# Substitutions in a minibinder against MntR

The target is the bacterial transcriptional regulator MntR.

Target sequence: MPIQTLSSSLEDYLEAIYGIVRLKRAARAKDISQRLGVNSSSVTGALHSLSEKGLINYAPYDIVTLTAKGEKIGRDVSHRHTVLQEFFVKVLGVDIESAEENACKMEHEISRDILKRLSLFVEFIESCPGAAAKWIDGIGHFCENPESGEDCERCIAECLEQVQERSRENNNLNKDLSNE

Starting binder: MSDKELLKALREFFEYYREFKELSKEQKKDGSPEIDEKIKKILFKIIDVLLEIFEYFFPDFPRKRRR

Every structure and outcome here comes from prediction, not from a laboratory measurement.

## 1. Phe14His and Arg65His

Binder Phe14, in helix 1, rests against target Ile139, Phe142 and Ile156, while binder Arg65, in helix 3, hydrogen-bonds to target Ser127. What happens when both become histidine?

The mutant is predicted to strengthen binding and becomes the current lead. His14 keeps target Ile156 and hydrogen-bonds to the Ile139 backbone, while His65 only grazes the target. The new bond may explain the gain, though neither substitution is tested alone.

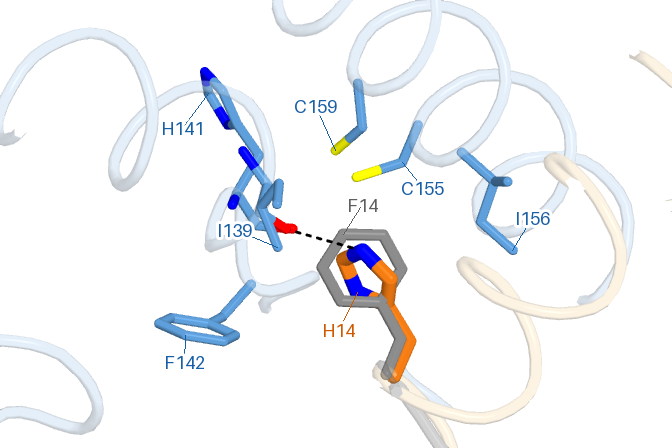
Phe14His near target Ile139, Phe142 and Ile156, with the old side chain gray, the new one orange and target residues blue. Only one of the repeated predictions is pictured each time, with dashes for its possible hydrogen bonds; only those that persist from model to model count as bonds in the text.

## 2. Lys40Leu, Phe57Leu and Phe58Leu

Lys40, in helix 2, forms a salt bridge with target Glu109; Phe57 and Phe58 both touch target Trp135 and Ser167. Can leucines do these jobs?

This mutant scores below the current lead. The salt bridge disappears, and although Leu57 still meets target Trp135, Leu58 retains only Phe124. Lost charge pairing and reduced packing could both contribute.

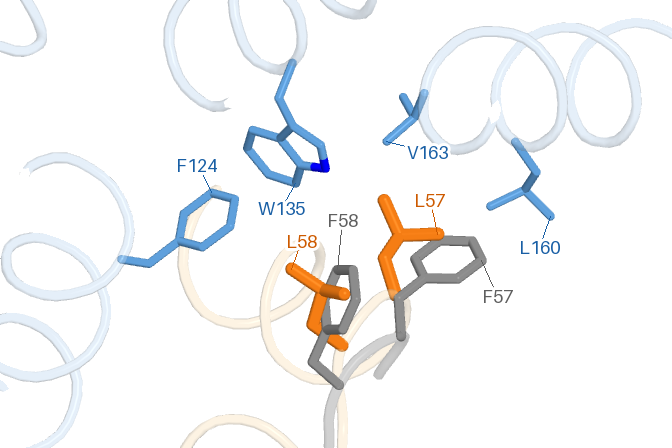
Phe57Leu and Phe58Leu near target Phe124 and Trp135, with the old binder overlaid on the new pose.

## 3. Lys40Glu, Leu43Met and Glu52Tyr

Along helix 2, Lys40 pairs with target Glu109, Leu43 nestles against target Phe88, Asn102 and Met106, and Glu52 brushes target Arg117. How does replacing all three fare?

The calculation strongly disfavors it and finds no reliable binding arrangement. Glu40 may repel target Glu109, but the other substitutions could share the blame.

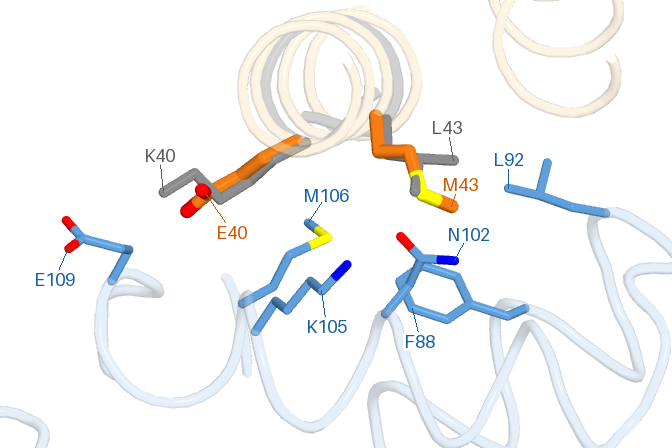
Leu43Met and Lys40Glu with target Phe88, Met106 and Glu109.

## 4. Glu55Val and Lys64Arg

Glu55, in helix 2, makes a salt bridge with target Arg117, and Lys64, in helix 3, scarcely reaches target Asn174. What do valine and arginine bring?

They are predicted to weaken binding. Both only skim target Arg117, and binder Phe61 trades target Glu123 and Phe124 for Arg117 and Leu120. Losing the bridge with little packing from Val55 is a plausible cause.

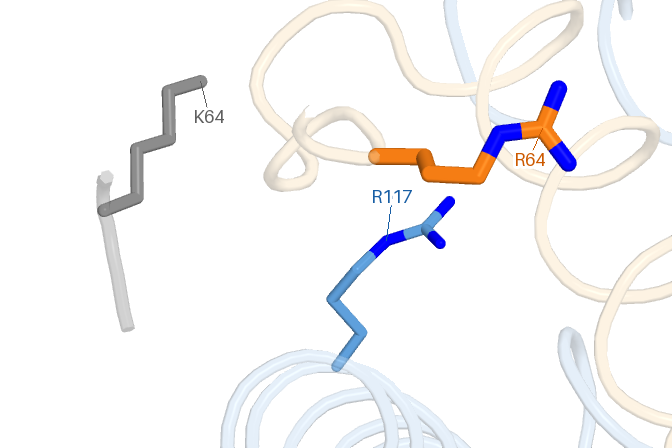
Lys64Arg beside target Arg117, with the old binder overlaid on the new pose.

## 5. Leu7Ile and Glu55Phe

Leu7, in helix 1, leans on target Leu160, and Glu55 pairs with target Arg117. What follows from an isomer at one site and a ring at the other?

The score is about level, so the current lead stays. Ile7 keeps its contact, and Phe55 lies against target Arg117 and Leu120, perhaps offsetting the lost salt bridge.

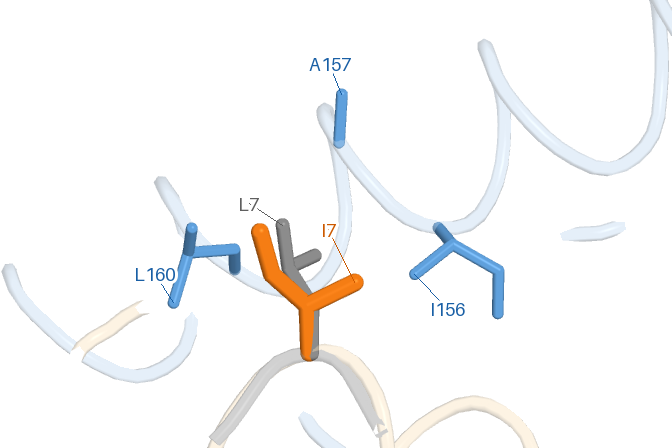
Leu7Ile near target Ile156 and Leu160.

## 6. His14Glu, Glu55Lys and Phe58Met

His14 bonds to the backbone of target Ile139, Glu55 pairs with target Arg117, and loop residue Phe58 covers target Phe124 and Trp135. How does the interface respond?

The mutant is far inferior by the score. The binder shifts, Glu14 and Lys55 make no lasting contact, and Met58 merely grazes target Val163. Several lost anchors, and possibly repulsion between Lys55 and target Arg117, may explain this.

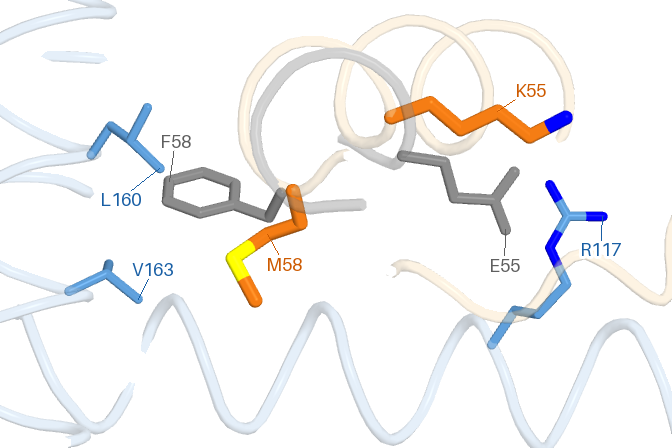
Phe58Met and Glu55Lys with target Arg117 and Val163, with the old binder overlaid on the new pose.

## 7. Leu43Lys and Ile53Tyr

In helix 2, Leu43 sits among target Phe88, Asn102 and Met106, and Ile53 touches target Trp135. Do lysine and tyrosine suit these sites?

The pair scores far below the current lead, and the binder cannot be placed with confidence. Burying a charge in largely nonpolar surroundings is probably costly, and Tyr53 may add crowding.

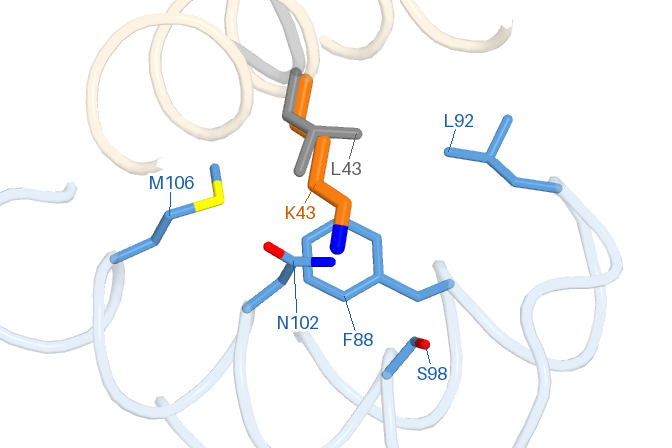
Leu43Lys near target Phe88 and Met106, with the mutant overlaid on the earlier pose.

## 8. Lys21Arg, Gln27Lys and Pro62Val

In helix 1, Lys21 has no stable target partner and Gln27 brushes target Lys105; in helix 3, Pro62 rests on target Leu120. What does changing them do?

The calculation favors this mutant, which becomes the current lead. Lys27 forms a salt bridge with target Glu101, Arg21 stays unengaged, and Val62 skims target Leu120. The bridge may outweigh two like-charge approaches, Lys27 to target Lys105 and binder Asp36 to target Glu101, but its effect is not isolated.

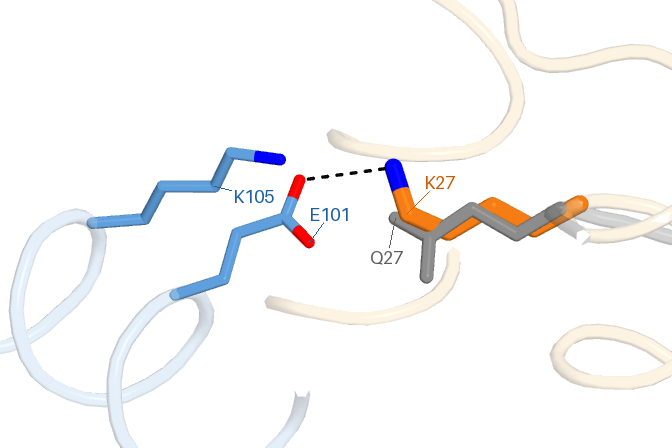
Gln27Lys with target Glu101 and Lys105.

## 9. Ile39Asp, Leu51Trp and Phe54Val

In helix 2, Ile39 grazes target Asn102, Leu51 meets target Arg117, Leu118 and Phe121, and Phe54 contacts target Phe121, Phe124 and Trp135. What comes of adding charge and redistributing bulk?

Binding is predicted to weaken greatly, with no dependable placement of the binder. Tryptophan may overfill its site, valine may leave a gap, and aspartate may resist burial.

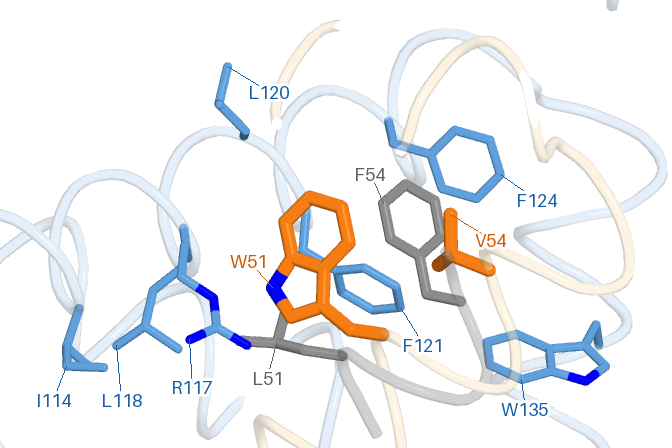
Phe54Val and Leu51Trp among target Leu118, Phe121, Phe124 and Trp135.

## 10. Phe13Met and Phe54Leu

Phe13, in helix 1, touches target Ile139, while Phe54 sits among three target aromatic rings. Can nonaromatic hydrophobic residues stand in?

This mutant is strongly disfavored, and its modelled arrangement is uncertain. A second large drop involving Phe54 suggests that its ring matters, although both mutants carry other substitutions.

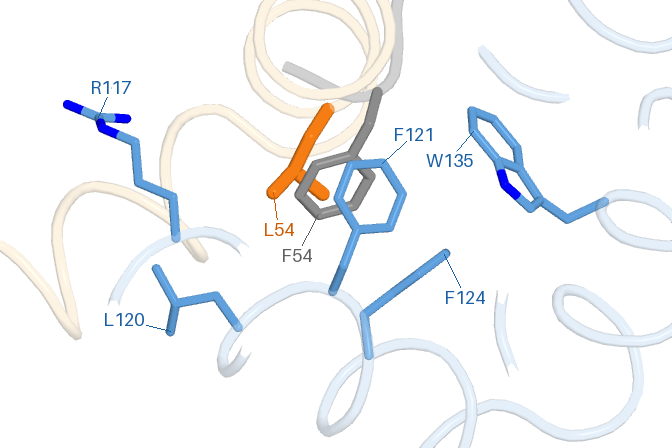
Phe54Leu with target Phe121, Phe124 and Trp135.

## 11. Glu22Arg, Phe57Gln and Phe61Tyr

Glu22 has no regular contact, Phe57 meets target Trp135, Val163 and Gln164, and Phe61 lies on target Glu123 and Phe124. How do a charge reversal and two polar groups fare?

The score hardly moves, and the current lead is kept. Arg22 remains unengaged, Gln57 hydrogen-bonds to target Trp135, and Tyr61 bonds to the backbone of target Phe124. These bonds may compensate for the missing ring at position 57.

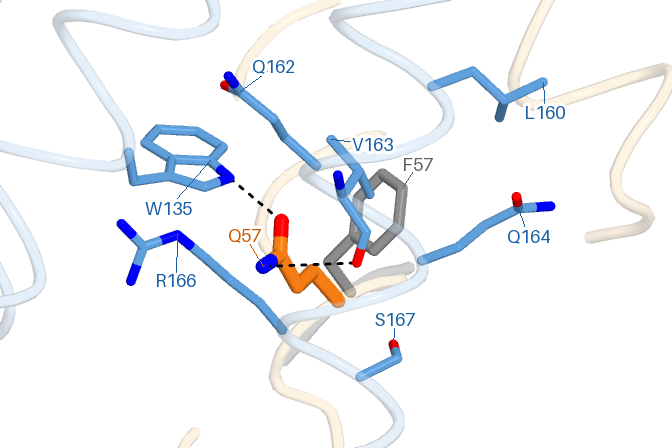
Phe57Gln near target Trp135, Val163 and Gln164.

## 12. Tyr17Met, Phe61Tyr and His65Arg

Tyr17, in helix 1, touches target Leu92 and bonds to its backbone. Phe61 contacts target Glu123 and Phe124, and His65 brushes target Leu120 and Glu123. What is the net effect of replacing them?

Predicted binding is essentially unchanged, so nothing is carried forward. Met17 touches target Leu92 and Cys143 without the bond, Tyr61 bonds to the backbone of target Phe124, and Arg65 rests on target Leu120. Gains and losses may cancel.

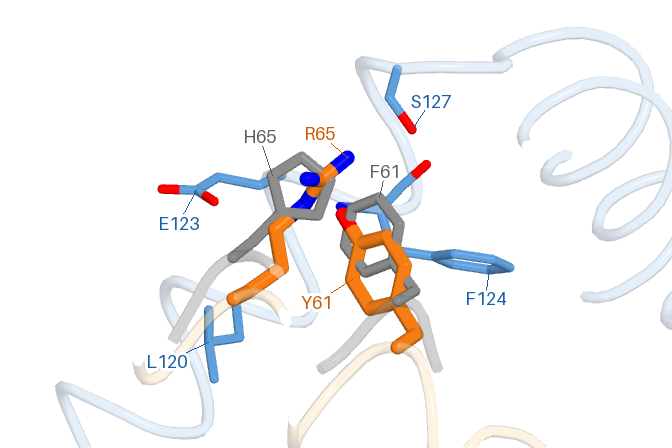
Phe61Tyr and His65Arg with target Leu120, Glu123 and Phe124.

## 13. Leu10Phe, Arg18Met and Glu55Leu

In helix 1, Leu10 contacts target Leu160 and Arg18 grazes target Pro146 and Cys152; Glu55 pairs with target Arg117. Does a more hydrophobic surface help?

The mutant scores far below the current lead. Phe10 adds target Cys159 and Val163, and Met18 rests on target Pro146, but the Arg117 bridge and binder Tyr17's hydrogen bond vanish. Each loss is tolerated in another mutant, so the contacts do not fully explain the drop.

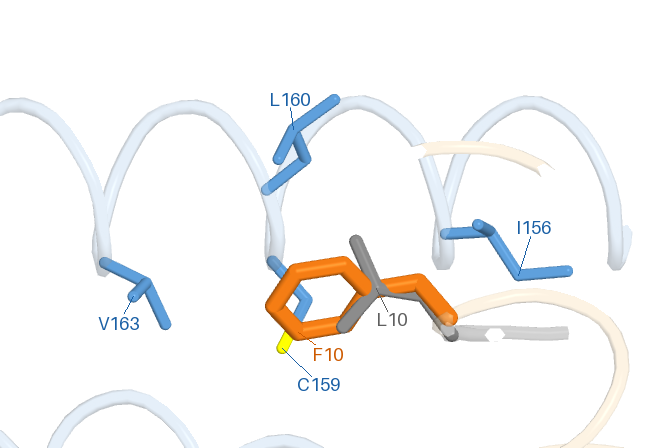
Leu10Phe near target Cys159, Leu160 and Val163.

## 14. Ile47Thr and Arg66Glu

Ile47, midway along helix 2, fits against target Phe87 and Leu118, while Arg66, in the tail, skims target Leu120. How do threonine and glutamate compare?

They are inferior by the score. Thr47 loses target Phe87, Glu66 brushes target Lys116, and binder Arg11 loses its salt bridge to target Glu153. A smaller, polar residue probably suits the hydrophobic site less well, though Glu66 may contribute.

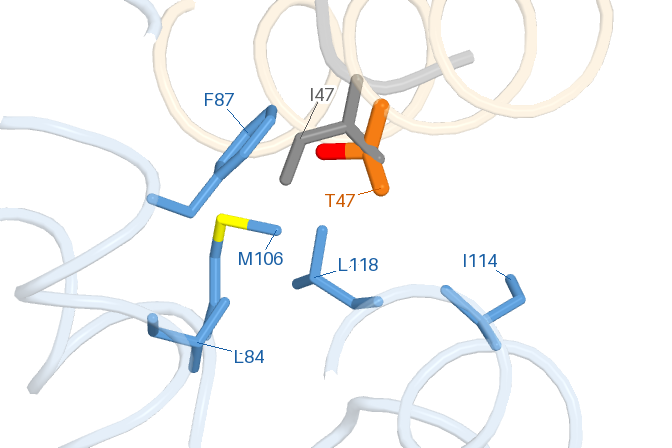
Ile47Thr with target Phe87 and Leu118.

## 15. Tyr17Met and Phe61Tyr

Tyr17 bonds to the backbone of target Leu92, and Phe61 lies on target Glu123 and Phe124. What do these substitutions do with His65 left in place?

The mutant roughly ties with the current lead, which stays. Met17 keeps only packing against target Leu92, while Tyr61 again bonds to the backbone of target Phe124. The resemblance to mutant 12 suggests that His65Arg matters little here.

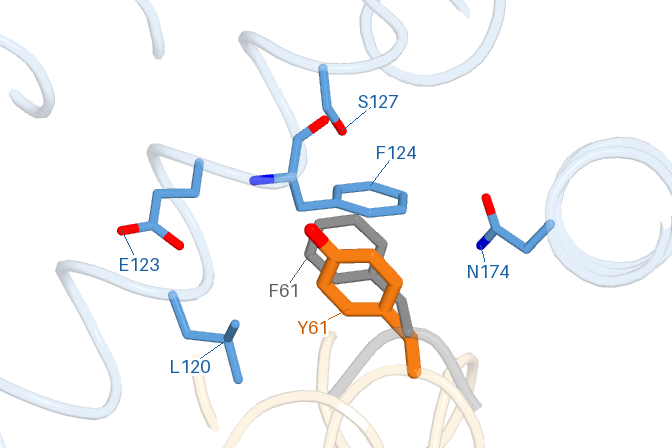
Phe61Tyr near target Leu120, Phe124 and Asn174.

## What the predictions favor

The best design overall carries Phe14His, Lys21Arg, Gln27Lys, Pro62Val and Arg65His, and scores above the start with a confidently predicted interface.

Final binder: MSDKELLKALREFHEYYREFRELSKEKKKDGSPEIDEKIKKILFKIIDVLLEIFEYFFPDFVRKHRR

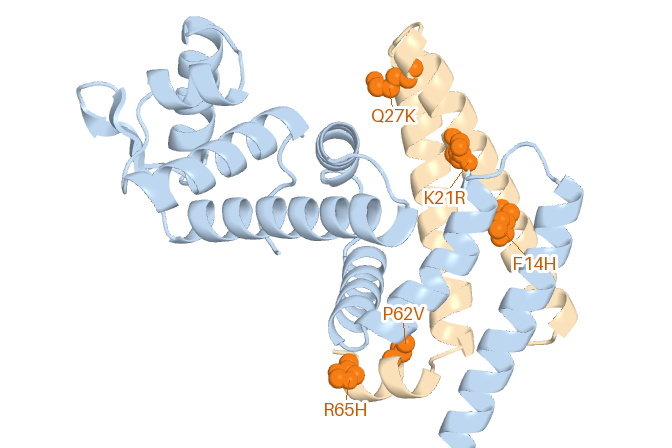
The final complex, with the target pale blue, the binder pale orange and side chains that differ from the start as orange spheres.

The predictions favor a hydrophobic face on binder helix 2: Leu43 against target Phe88 and Met106, Ile47 and Leu51 around target Leu118, and aromatic Phe54, helped by loop residue Phe58, against target Phe124 and Trp135. Helix 1 adds leucines against target Leu160, with Phe13 and His14 near target Ile139 and Ile156.

Around this core, the favored design pairs binder Arg11, Lys27, Asp36, Lys40 and Glu55 with target Glu153, Glu101, Lys105, Glu109 and Arg117, respectively. In the combinations tried, the binder tolerates Met17, Phe55, Gln57 and Tyr61.

The calculation disfavors mutants that put charge or polarity at binder positions 43 or 47, remove the rings at 54 or 58, replace Lys40, or give position 55 an aliphatic or positive side chain. These remain inferences, since each comes from substitutions made together.